Scientist: A phenylalanine sits in a loop of our target, just before a helix bearing a tryptophan and several basic residues. The target is a thioredoxin domain-containing protein from Chloroflexota, and the design is a minibinder.

Target sequence: MSNFAHLKFNDPAPDLELQDVNGNPVKLSSFWKRQVLLLAFTRHFGCPQCKEMVDQLVTVSPELKEKDLGLVIVTQGTPEEAKAFCAERAPGVTCLADPQRKAYQAYGLERANVWQSFLSFNVWRSNRRLKRERGWNTDLPPNGQDALQMAGTFVIAPDGRIRLPYYYDDIADHPSIDLLLHGVMGMDWNQPFEGPVAPK

Starting binder: SKFKPLLVIENVDVSKLEELIKIYNGDVMLMLKDGKLYVLAEDEEYSEEEKKEIKEAVEKYKQWALKNGYKVIELDGDENIIEIN

Here is the predicted structure of the unmutated complex.
């Protein structure tokens, strides 16, 4: 199996056909044609950090809508698994099924090594915090979902170009809400990029 | 943070470590040092339920190690507290 390289700023966003929660085919590009898209990949459905990230995305979803920013969550689930997970955790948010992990591969999302997962102090601390604060256990995923699949978050402009390729340092990582809402150094995702600092 | 080592698994083959994702849930911390896998509990007061969960987690790592032919050293924990940050 070949690994794809990490995507970089201004690379073409891979366009793939995935399934929606009802099993219908859908092209990823249909979600970025008319608005900037936040494309968030989850790890697996037993992952408490994924629950945290999804909760945060749902909490800010009205603000994303106000800024004319789309949100799509890609999962390793089958359509039925994705439907159940997202009905519970992300009502009203578009969720897609990618049980073959073909979008994960195309976006350069690799499998975590042991130091990015269960040998990481940061991951242990994160798991303990979420269990104590939220009552969320770390569970094995359903059969077919890879427990070591890394997540990632991408911002894609209507021209089909990557504005942010966020690759996680470990399985407990995810981008801050401030970054997702306001961009790098306060830049607006809907403005043309002129460098590290965008005019307002 | 201070930790009590509960189990030490010696001469662990790094290529086998990936299997631990199937039993890892964060009830214990894992540390690899000098070819030894340490199974650690934070040095804190635990509820009886938490104590049970930690004991169950340690047993899973012990059984994994024995299945793979590794030497296992079980520890009391109180005598070898270590600092990790």
């Amino acid at each position: 199996m070949s690994n794809f390289a990490h995507l970089k700023f201004n690379d073409p966003a891979p366009d793939l056909e995935l399934q929606d929660v009802n099993g219908n085919p859908v092209k990823l590009s249909s979600f970025w044609k008319r608005q900037v898209l936040l494309l968030a990949f989850t790890r697996h459905f037993g992952c408490p950090q994924c629950k945290e990230m999804v909760d945060q995305l749902v909490t800010v979803s009205p603000e994303l809508k106000e800024k004319d920013l789309g949100l799509v969550i890609v999962t390793q689930g089958t359509p039925e698994e994705a439907k159940a997970f997202c009905a519970e955790r992300a009502p009203g948010v578009t969720c897609l099924a990618d049980p073959q992990r073909k979008a994960y591969q195309a976006y350069g999302l690799e499998r975590a090594n042991v130091w990015q997962s269960f040998l990481s102090f940061n991951v242990w601390r994160s798991n303990r915090r979420l269990k104590r604060e939220r009552g969320w256990n770390t569970d094995l995923p359903p059969n077919g979902q890879d427990a070591l699949q890394m997540a990632g978050t991408f911002v894609i402009a209507p021209d089909g170009r990557i504005r942010l390729p966020y690759y996680y340092d470990d399985i407990a990582d995810h981008p801050s809400i401030d970054l997702l809402l306001h961009g790098v150094m306060g830049m607006d995702w809907n403005q043309p990029f002129e460098g590290p600092v965008a005019p307002k | 943070s201070k930790f009590k080592p509960l189990l030490v698994i010696e001469n662990v083959d790094v290529s086998k470590l990936e299997e631990l994702i199937k039993i890892y849930n964060g009830d214990v911390m894992l540390m690899l040092k000098d070819g030894k896998l340490y199974v650690l509990a934070e040095d804190e007061e635990y509820s009886e339920e938490e104590k049970k969960e930690i004991k169950e987690a340690v047993e899973k790592y012990k059984q994994w190690a024995l299945k793979n032919g590794y030497k296992v050293i079980e520890l009391d924990g109180d005598e070898n507290i270590i600092e990790i940050n």

How do they meet?

Colleague: All the structures and outcomes here are inferred by computation, and none is measured. That phenylalanine, the target's F118, lies against the binder's first helix. The binder's strands cover the target's F121 and W124, and its acidic residues pair with R111, R128, K131 and R132. Residues numbered above 100 always belong to the target. Each variant is compared with the template, the best design so far.

Scientist: What does I21→Q + L37→K do?

Colleague: Predicted affinity falls sharply. In the template, I21 on the first helix rests against the target's F118 and L148, while L37 on the third strand only grazes L119. The variant has no reliable docking position. Both changes replace a hydrophobic side chain with a polar one, and either could be responsible.

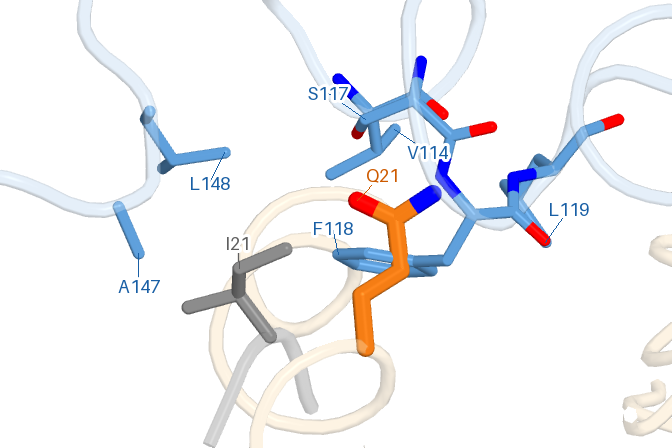
I21→Q, with the variant laid onto the earlier design's pose near the target's F118, A147 and L148, showing the old side chain in gray, the new one in orange and target residues in blue. These views use one predicted model apiece and draw its polar contacts as dashes; the discussion ignores those that don't recur across predictions.

Scientist: And E18→R?

Colleague: It is predicted to weaken binding. E18, also on the first helix, forms a salt bridge with the target's R111. Arginine keeps the contact with L148 and adds a hydrogen bond to the backbone of A112, but it puts a positive charge beside R111. That repulsion probably outweighs the new bond.

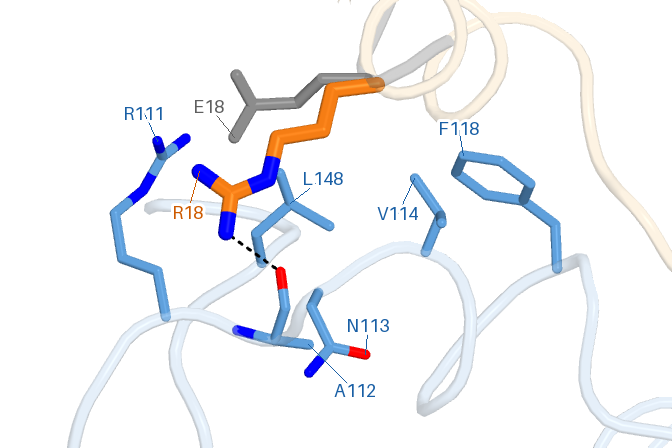
E18→R with the target's R111, A112 and L148.

Scientist: How does F3→V + Y24→I fare?

Colleague: It underperforms badly in silico. F3, on the first strand, lies against the target's F121 and W124, whereas valine makes no lasting contact. In the loop after the first helix, Y24 touches F118, but isoleucine only brushes T138. New contacts appear elsewhere, including salt bridges from D27 and E50 to R128, yet they apparently cannot make up for the lost aromatic packing. The two changes' shares can't be separated.

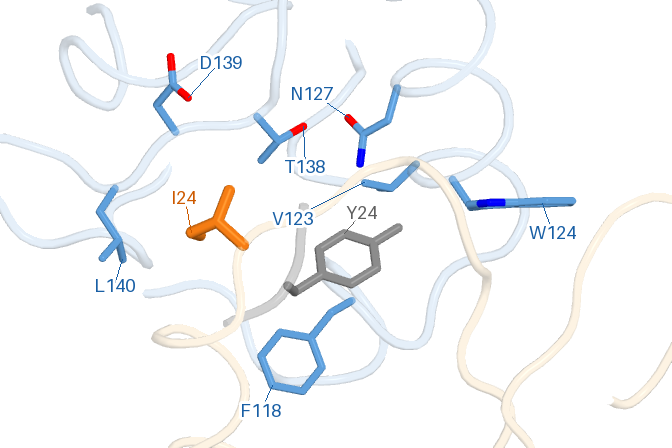
Y24→I with the target's F118, T138 and neighboring residues.

Scientist: What about L17→I?

Colleague: Predicted binding is essentially unchanged. Leucine at this helix position touches the target's F118, and isoleucine reaches V114 and L119 as well. Meanwhile I21 loses L148, L30 loses F118 and I84 loses F121. The packing seems to be redistributed with no net gain, so the template keeps leucine.

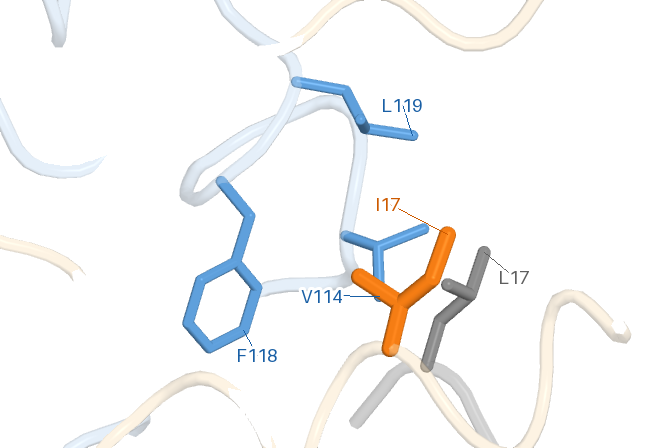
L17→I with the target's V114, F118 and L119.

Scientist: What happens with L37→Q?

Colleague: Predicted binding is greatly reduced, and no convincing complex emerges. Leucine's glancing contact with the target's L119 doesn't explain so large an effect. It may support the binder's own hydrophobic core, where glutamine would fit poorly. This also suggests that L37→K could account for the earlier result without any help from I21→Q.

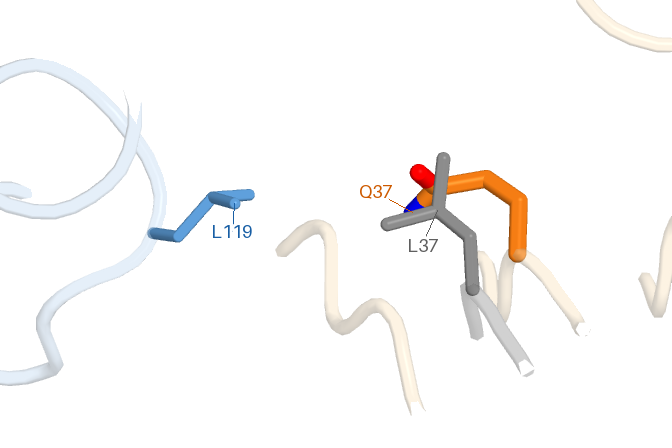
L37→Q with the target's L119.

Scientist: And Y24→F + D27→H?

Colleague: The pair is predicted to weaken binding considerably. Phenylalanine keeps tyrosine's contact with the target's F118 and adds V123. Further along the loop, histidine still touches K131 but lacks aspartate's salt bridge to it. G26 also loses its backbone hydrogen bond to W124, while I21 slips off L148 and L30 off F118. The missing negative charge is a plausible cause, though the missing tyrosine hydroxyl could matter too.

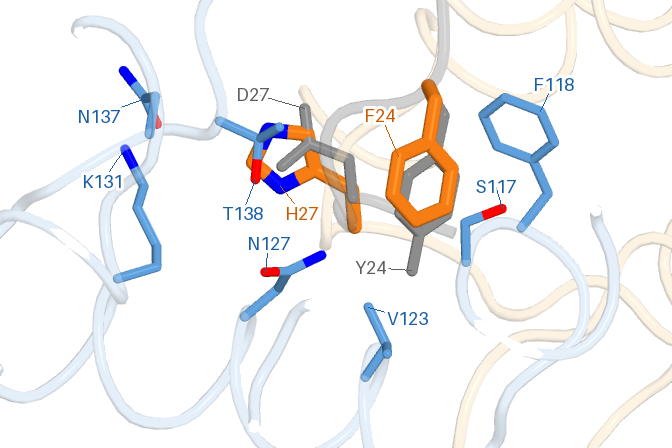
Y24→F + D27→H with the target's F118, V123 and K131.

Scientist: What does L17→W give?

Colleague: A steep fall in predicted affinity. Where leucine sits against the target's F118, tryptophan leaves the binder without a dependable placement. Since isoleucine is tolerated, the likely problem is bulk: the large, rigid ring may not fit between the helix and the target's loop.

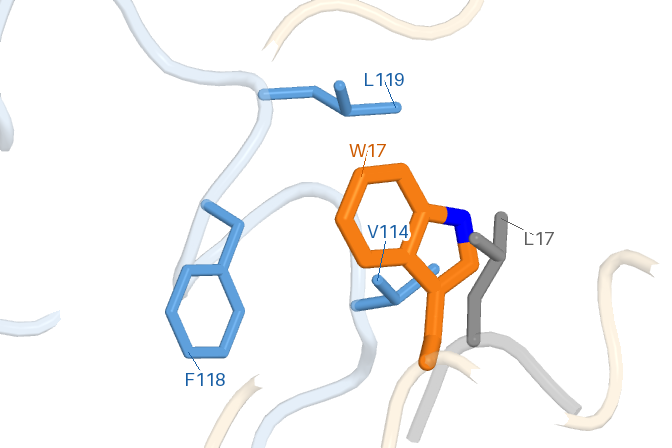
L17→W with the target's V114, F118 and L119.

Scientist: How about L32→D?

Colleague: Predicted binding is much reduced. L32, on the second strand, meets the target's L119, and with aspartate the docking becomes uncertain. Burying a carboxylate against a leucine costs it its water and offers no partner in return. Aspartate is also a poor strand former.

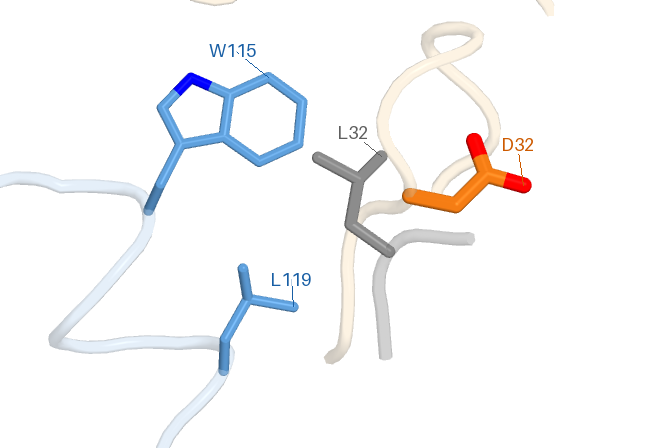
L32→D with the target's W115 and L119.

Scientist: What comes of E18→R + L30→F?

Colleague: That variant underperforms by a wide margin in silico. R18 again trades the salt bridge for a like charge near the target's R111. On the second strand, F30 touches F118 just as leucine does, but the loop loses both the G26 hydrogen bond to W124 and the D27 salt bridge to K131. The drop exceeds that of E18→R alone, so the larger ring probably adds harm, perhaps by displacing the loop.

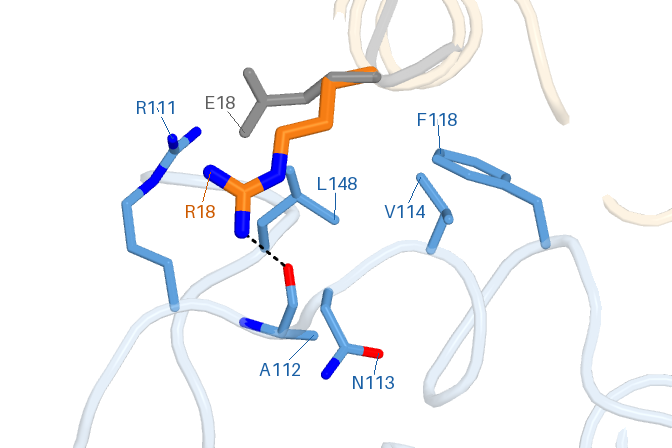
E18→R in this double variant, with the target's R111, A112 and L148.

Scientist: And I21→L?

Colleague: Predicted affinity falls. Leucine touches the same target residues as isoleucine, F118 and L148, and Y24 even gains a hydrogen bond to N127. The contacts don't explain the loss, though the different branching may alter the fit.

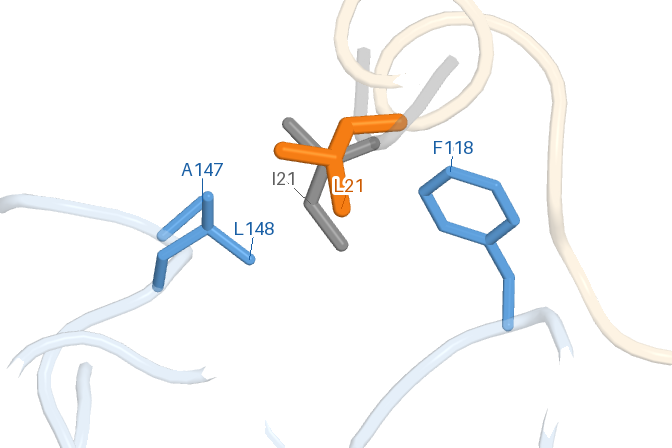
I21→L with the target's F118, A147 and L148.

Scientist: Where does F3→Y + E42→D land?

Colleague: It is predicted to weaken binding severely, with no trustworthy arrangement of the complex. In the template, both F3 and the third strand's E42 lean on the target's W124, with F3 also meeting F121 and E42 pairing with R128. Tyrosine may push a hydroxyl into the aromatic patch, or aspartate may be too short to serve both of glutamate's partners. Neither change is isolated here.

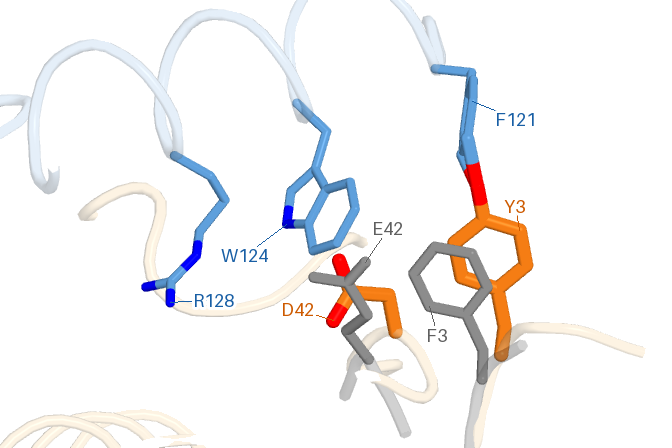
F3→Y + E42→D with the target's F121, W124 and R128.

Scientist: What about L32→G?

Colleague: Predicted affinity falls a long way, and the binder finds no settled position. Glycine removes the side chain that meets the target's L119 and may loosen the strand. It does so without adding charge, so with the aspartate result it suggests that leucine's own packing or strand support is what counts.

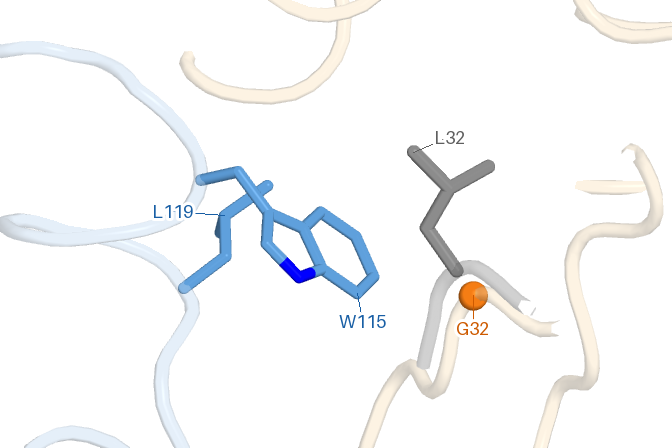
L32→G with the target's W115 and L119.

Scientist: And L17→I + L20→S?

Colleague: Predicted binding is reduced. I17 touches the target's V114 and F118, and Y24 gains a hydrogen bond to N127. One helical turn along from I17, however, serine makes no consistent contact where L20 lies against F118. Because L17→I alone is neutral, the loss most likely comes from L20→S uncovering part of that ring.

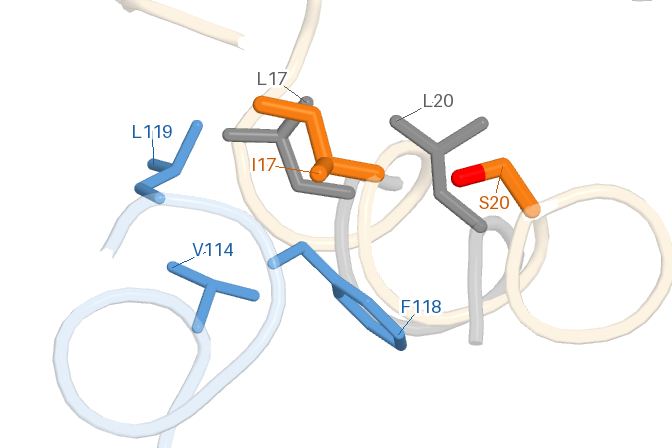
L17→I + L20→S with the target's V114, F118 and L119.

Scientist: What does G26→A do?

Colleague: It is predicted to strengthen binding. This loop position keeps its backbone hydrogen bond to the target's W124, and alanine now nestles against N127 and R128. The binder's V28 gains a backbone hydrogen bond to W124, and L17 reaches V114. The methyl group plausibly fills a small gap while making the loop less flexible. This variant becomes the template.

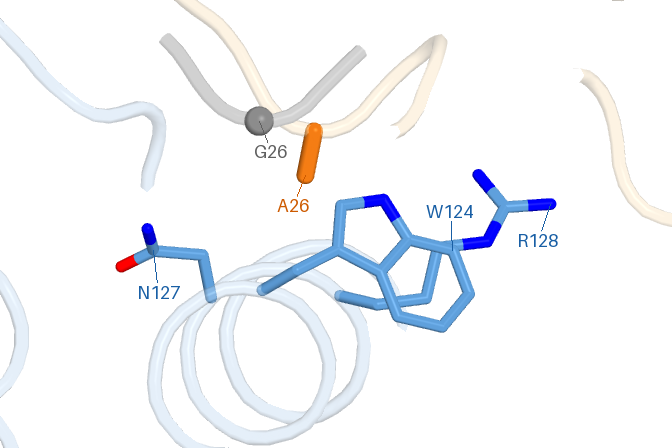
G26→A with the target's W124, N127 and R128.

Scientist: How does M29→E + E53→F compare with that?

Colleague: It underperforms heavily in silico, and its docking is unresolved. In the template, M29 on the second strand covers the target's F121 and W124, and E53 on the second helix pairs with K131. The changes put a charge against aromatic rings and take one away from a lysine. Either mismatch could contribute.

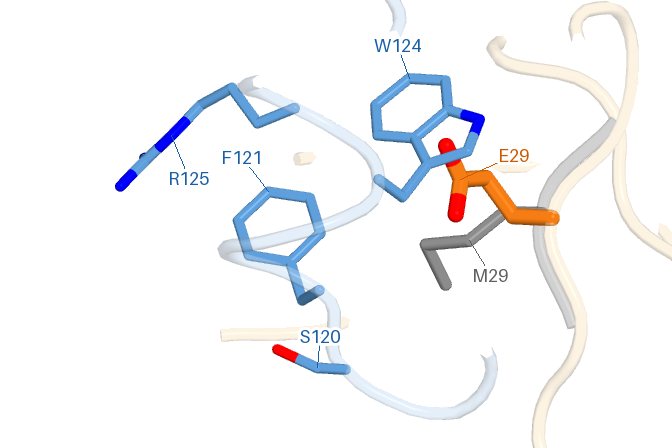
M29→E, with the variant laid onto the earlier design's pose near the target's F121 and W124.

Scientist: And Y24→V + M29→F?

Colleague: Predicted binding holds about level. Valine preserves the contact with the target's F118 and makes a backbone hydrogen bond to T138. Phenylalanine covers F121 and W124 as methionine does and adds S120, while A26 reaches K131. So position 24 need not be aromatic in this combination, although a gain from one change could mask a loss from the other. The template stays as it is.

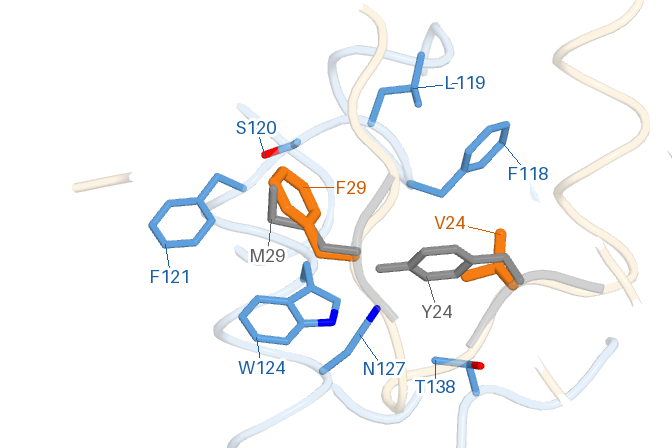
Y24→V + M29→F with the target's F118, S120, F121, W124 and T138.

Scientist: What about I21→L + K22→S?

Colleague: Predicted affinity rises. L21 retains the target's F118 and L148 but gives up the contact isoleucine has with A147 in this template. S22, like the lysine it replaces, hardly reaches L140. The neighboring loop gains contacts: Y24 settles against N127 and T138, and N25 hydrogen-bonds to K131. The salt bridges from E18 to R111 and from E53 to K131 disappear.

I21→L alone underperforms in silico on the starting design, so the gain may come from serine, from the pairing or from the presence of A26. Both changes are carried forward into the template.

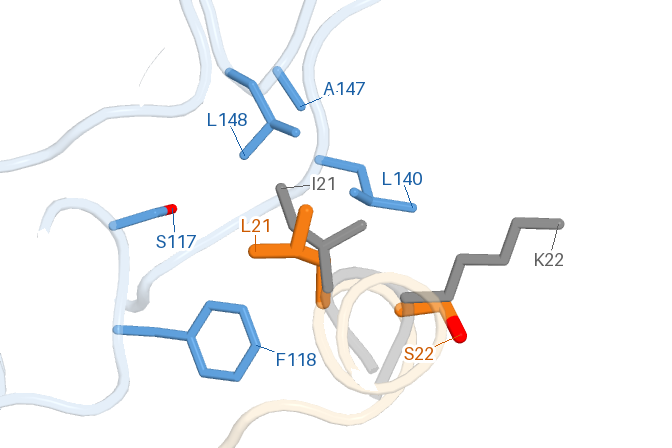
I21→L + K22→S with the target's F118, L140, A147 and L148.

Scientist: And S22→V + Y46→K?

Colleague: There is no appreciable shift in predicted affinity. Valine makes fuller contact with the target's L140 than serine does. Y46, in a loop, only skims R128, and lysine brings a positive charge near both R128 and R132. A26 regains R128 and E53 its salt bridge to K131, while Y24 loses its packing on N127 and N25 its hydrogen bond to K131. The gains and losses may cancel, and neither change is kept.

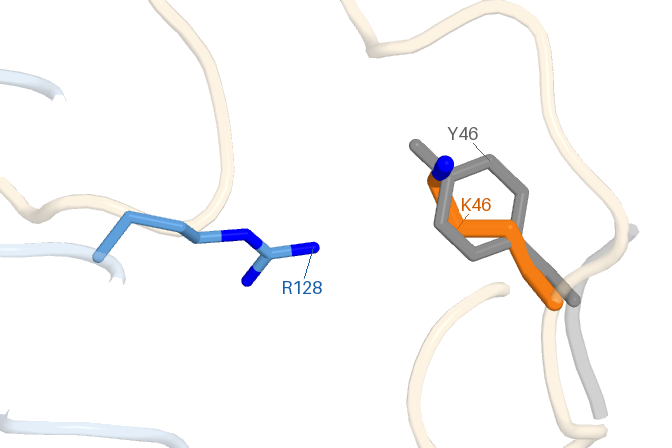
Y46→K with the target's R128.

Scientist: Which design comes out best overall?

Colleague: The one carrying I21→L + K22→S + G26→A. It outperforms the starting design in silico and its modelled interface is confident, though whether it really binds is unknown.

Final binder: SKFKPLLVIENVDVSKLEELLSIYNADVMLMLKDGKLYVLAEDEEYSEEEKKEIKEAVEKYKQWALKNGYKVIELDGDENIIEIN

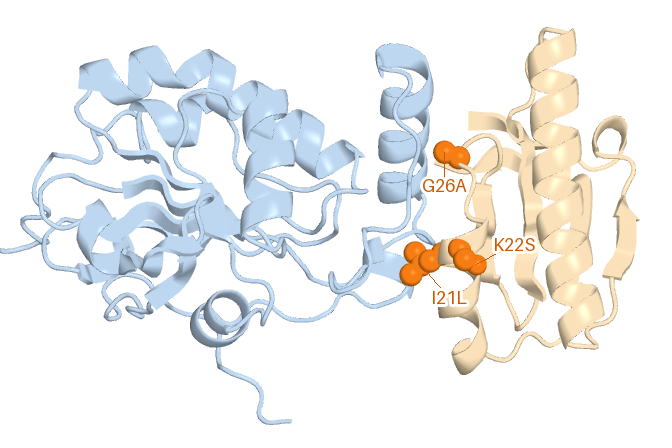
The whole final complex, with the target in pale blue, the binder in pale orange and the side chains that differ from the start as orange spheres.

Scientist: So what does this target want from a binder?

Colleague: The predictions favor hydrophobic cover for its nonpolar patches. The binder's L20, L21, Y24 and L30 surround the target's F118, with L17 on V114 and L32 on W115. F3, M29 and I84 meet F121, and the first two also cover W124. Medium aliphatic side chains suit 17, 20, 21, 30 and 32, and leucine is best kept at 37 despite its slight contact. Phenylalanine is the supported choice at 3, while 29 takes methionine or, alongside V24, phenylalanine.

In the loop, they favor alanine over glycine at 26, where its backbone and that of V28 bond to the target's W124. Serine at 22 is favored in combination with L21 and A26. Acidic residues at 27, 42 and 44 complement the target's R128, K131 and R132, though individual salt bridges can be lost without a net predicted penalty.

They argue against arginine at 18 beside the target's R111, tryptophan at 17, and polar residues or glycine in place of the leucines at 20, 32 and 37. Extra contacts alone are no guarantee of better predicted binding, because a local gain often comes with losses elsewhere on the interface.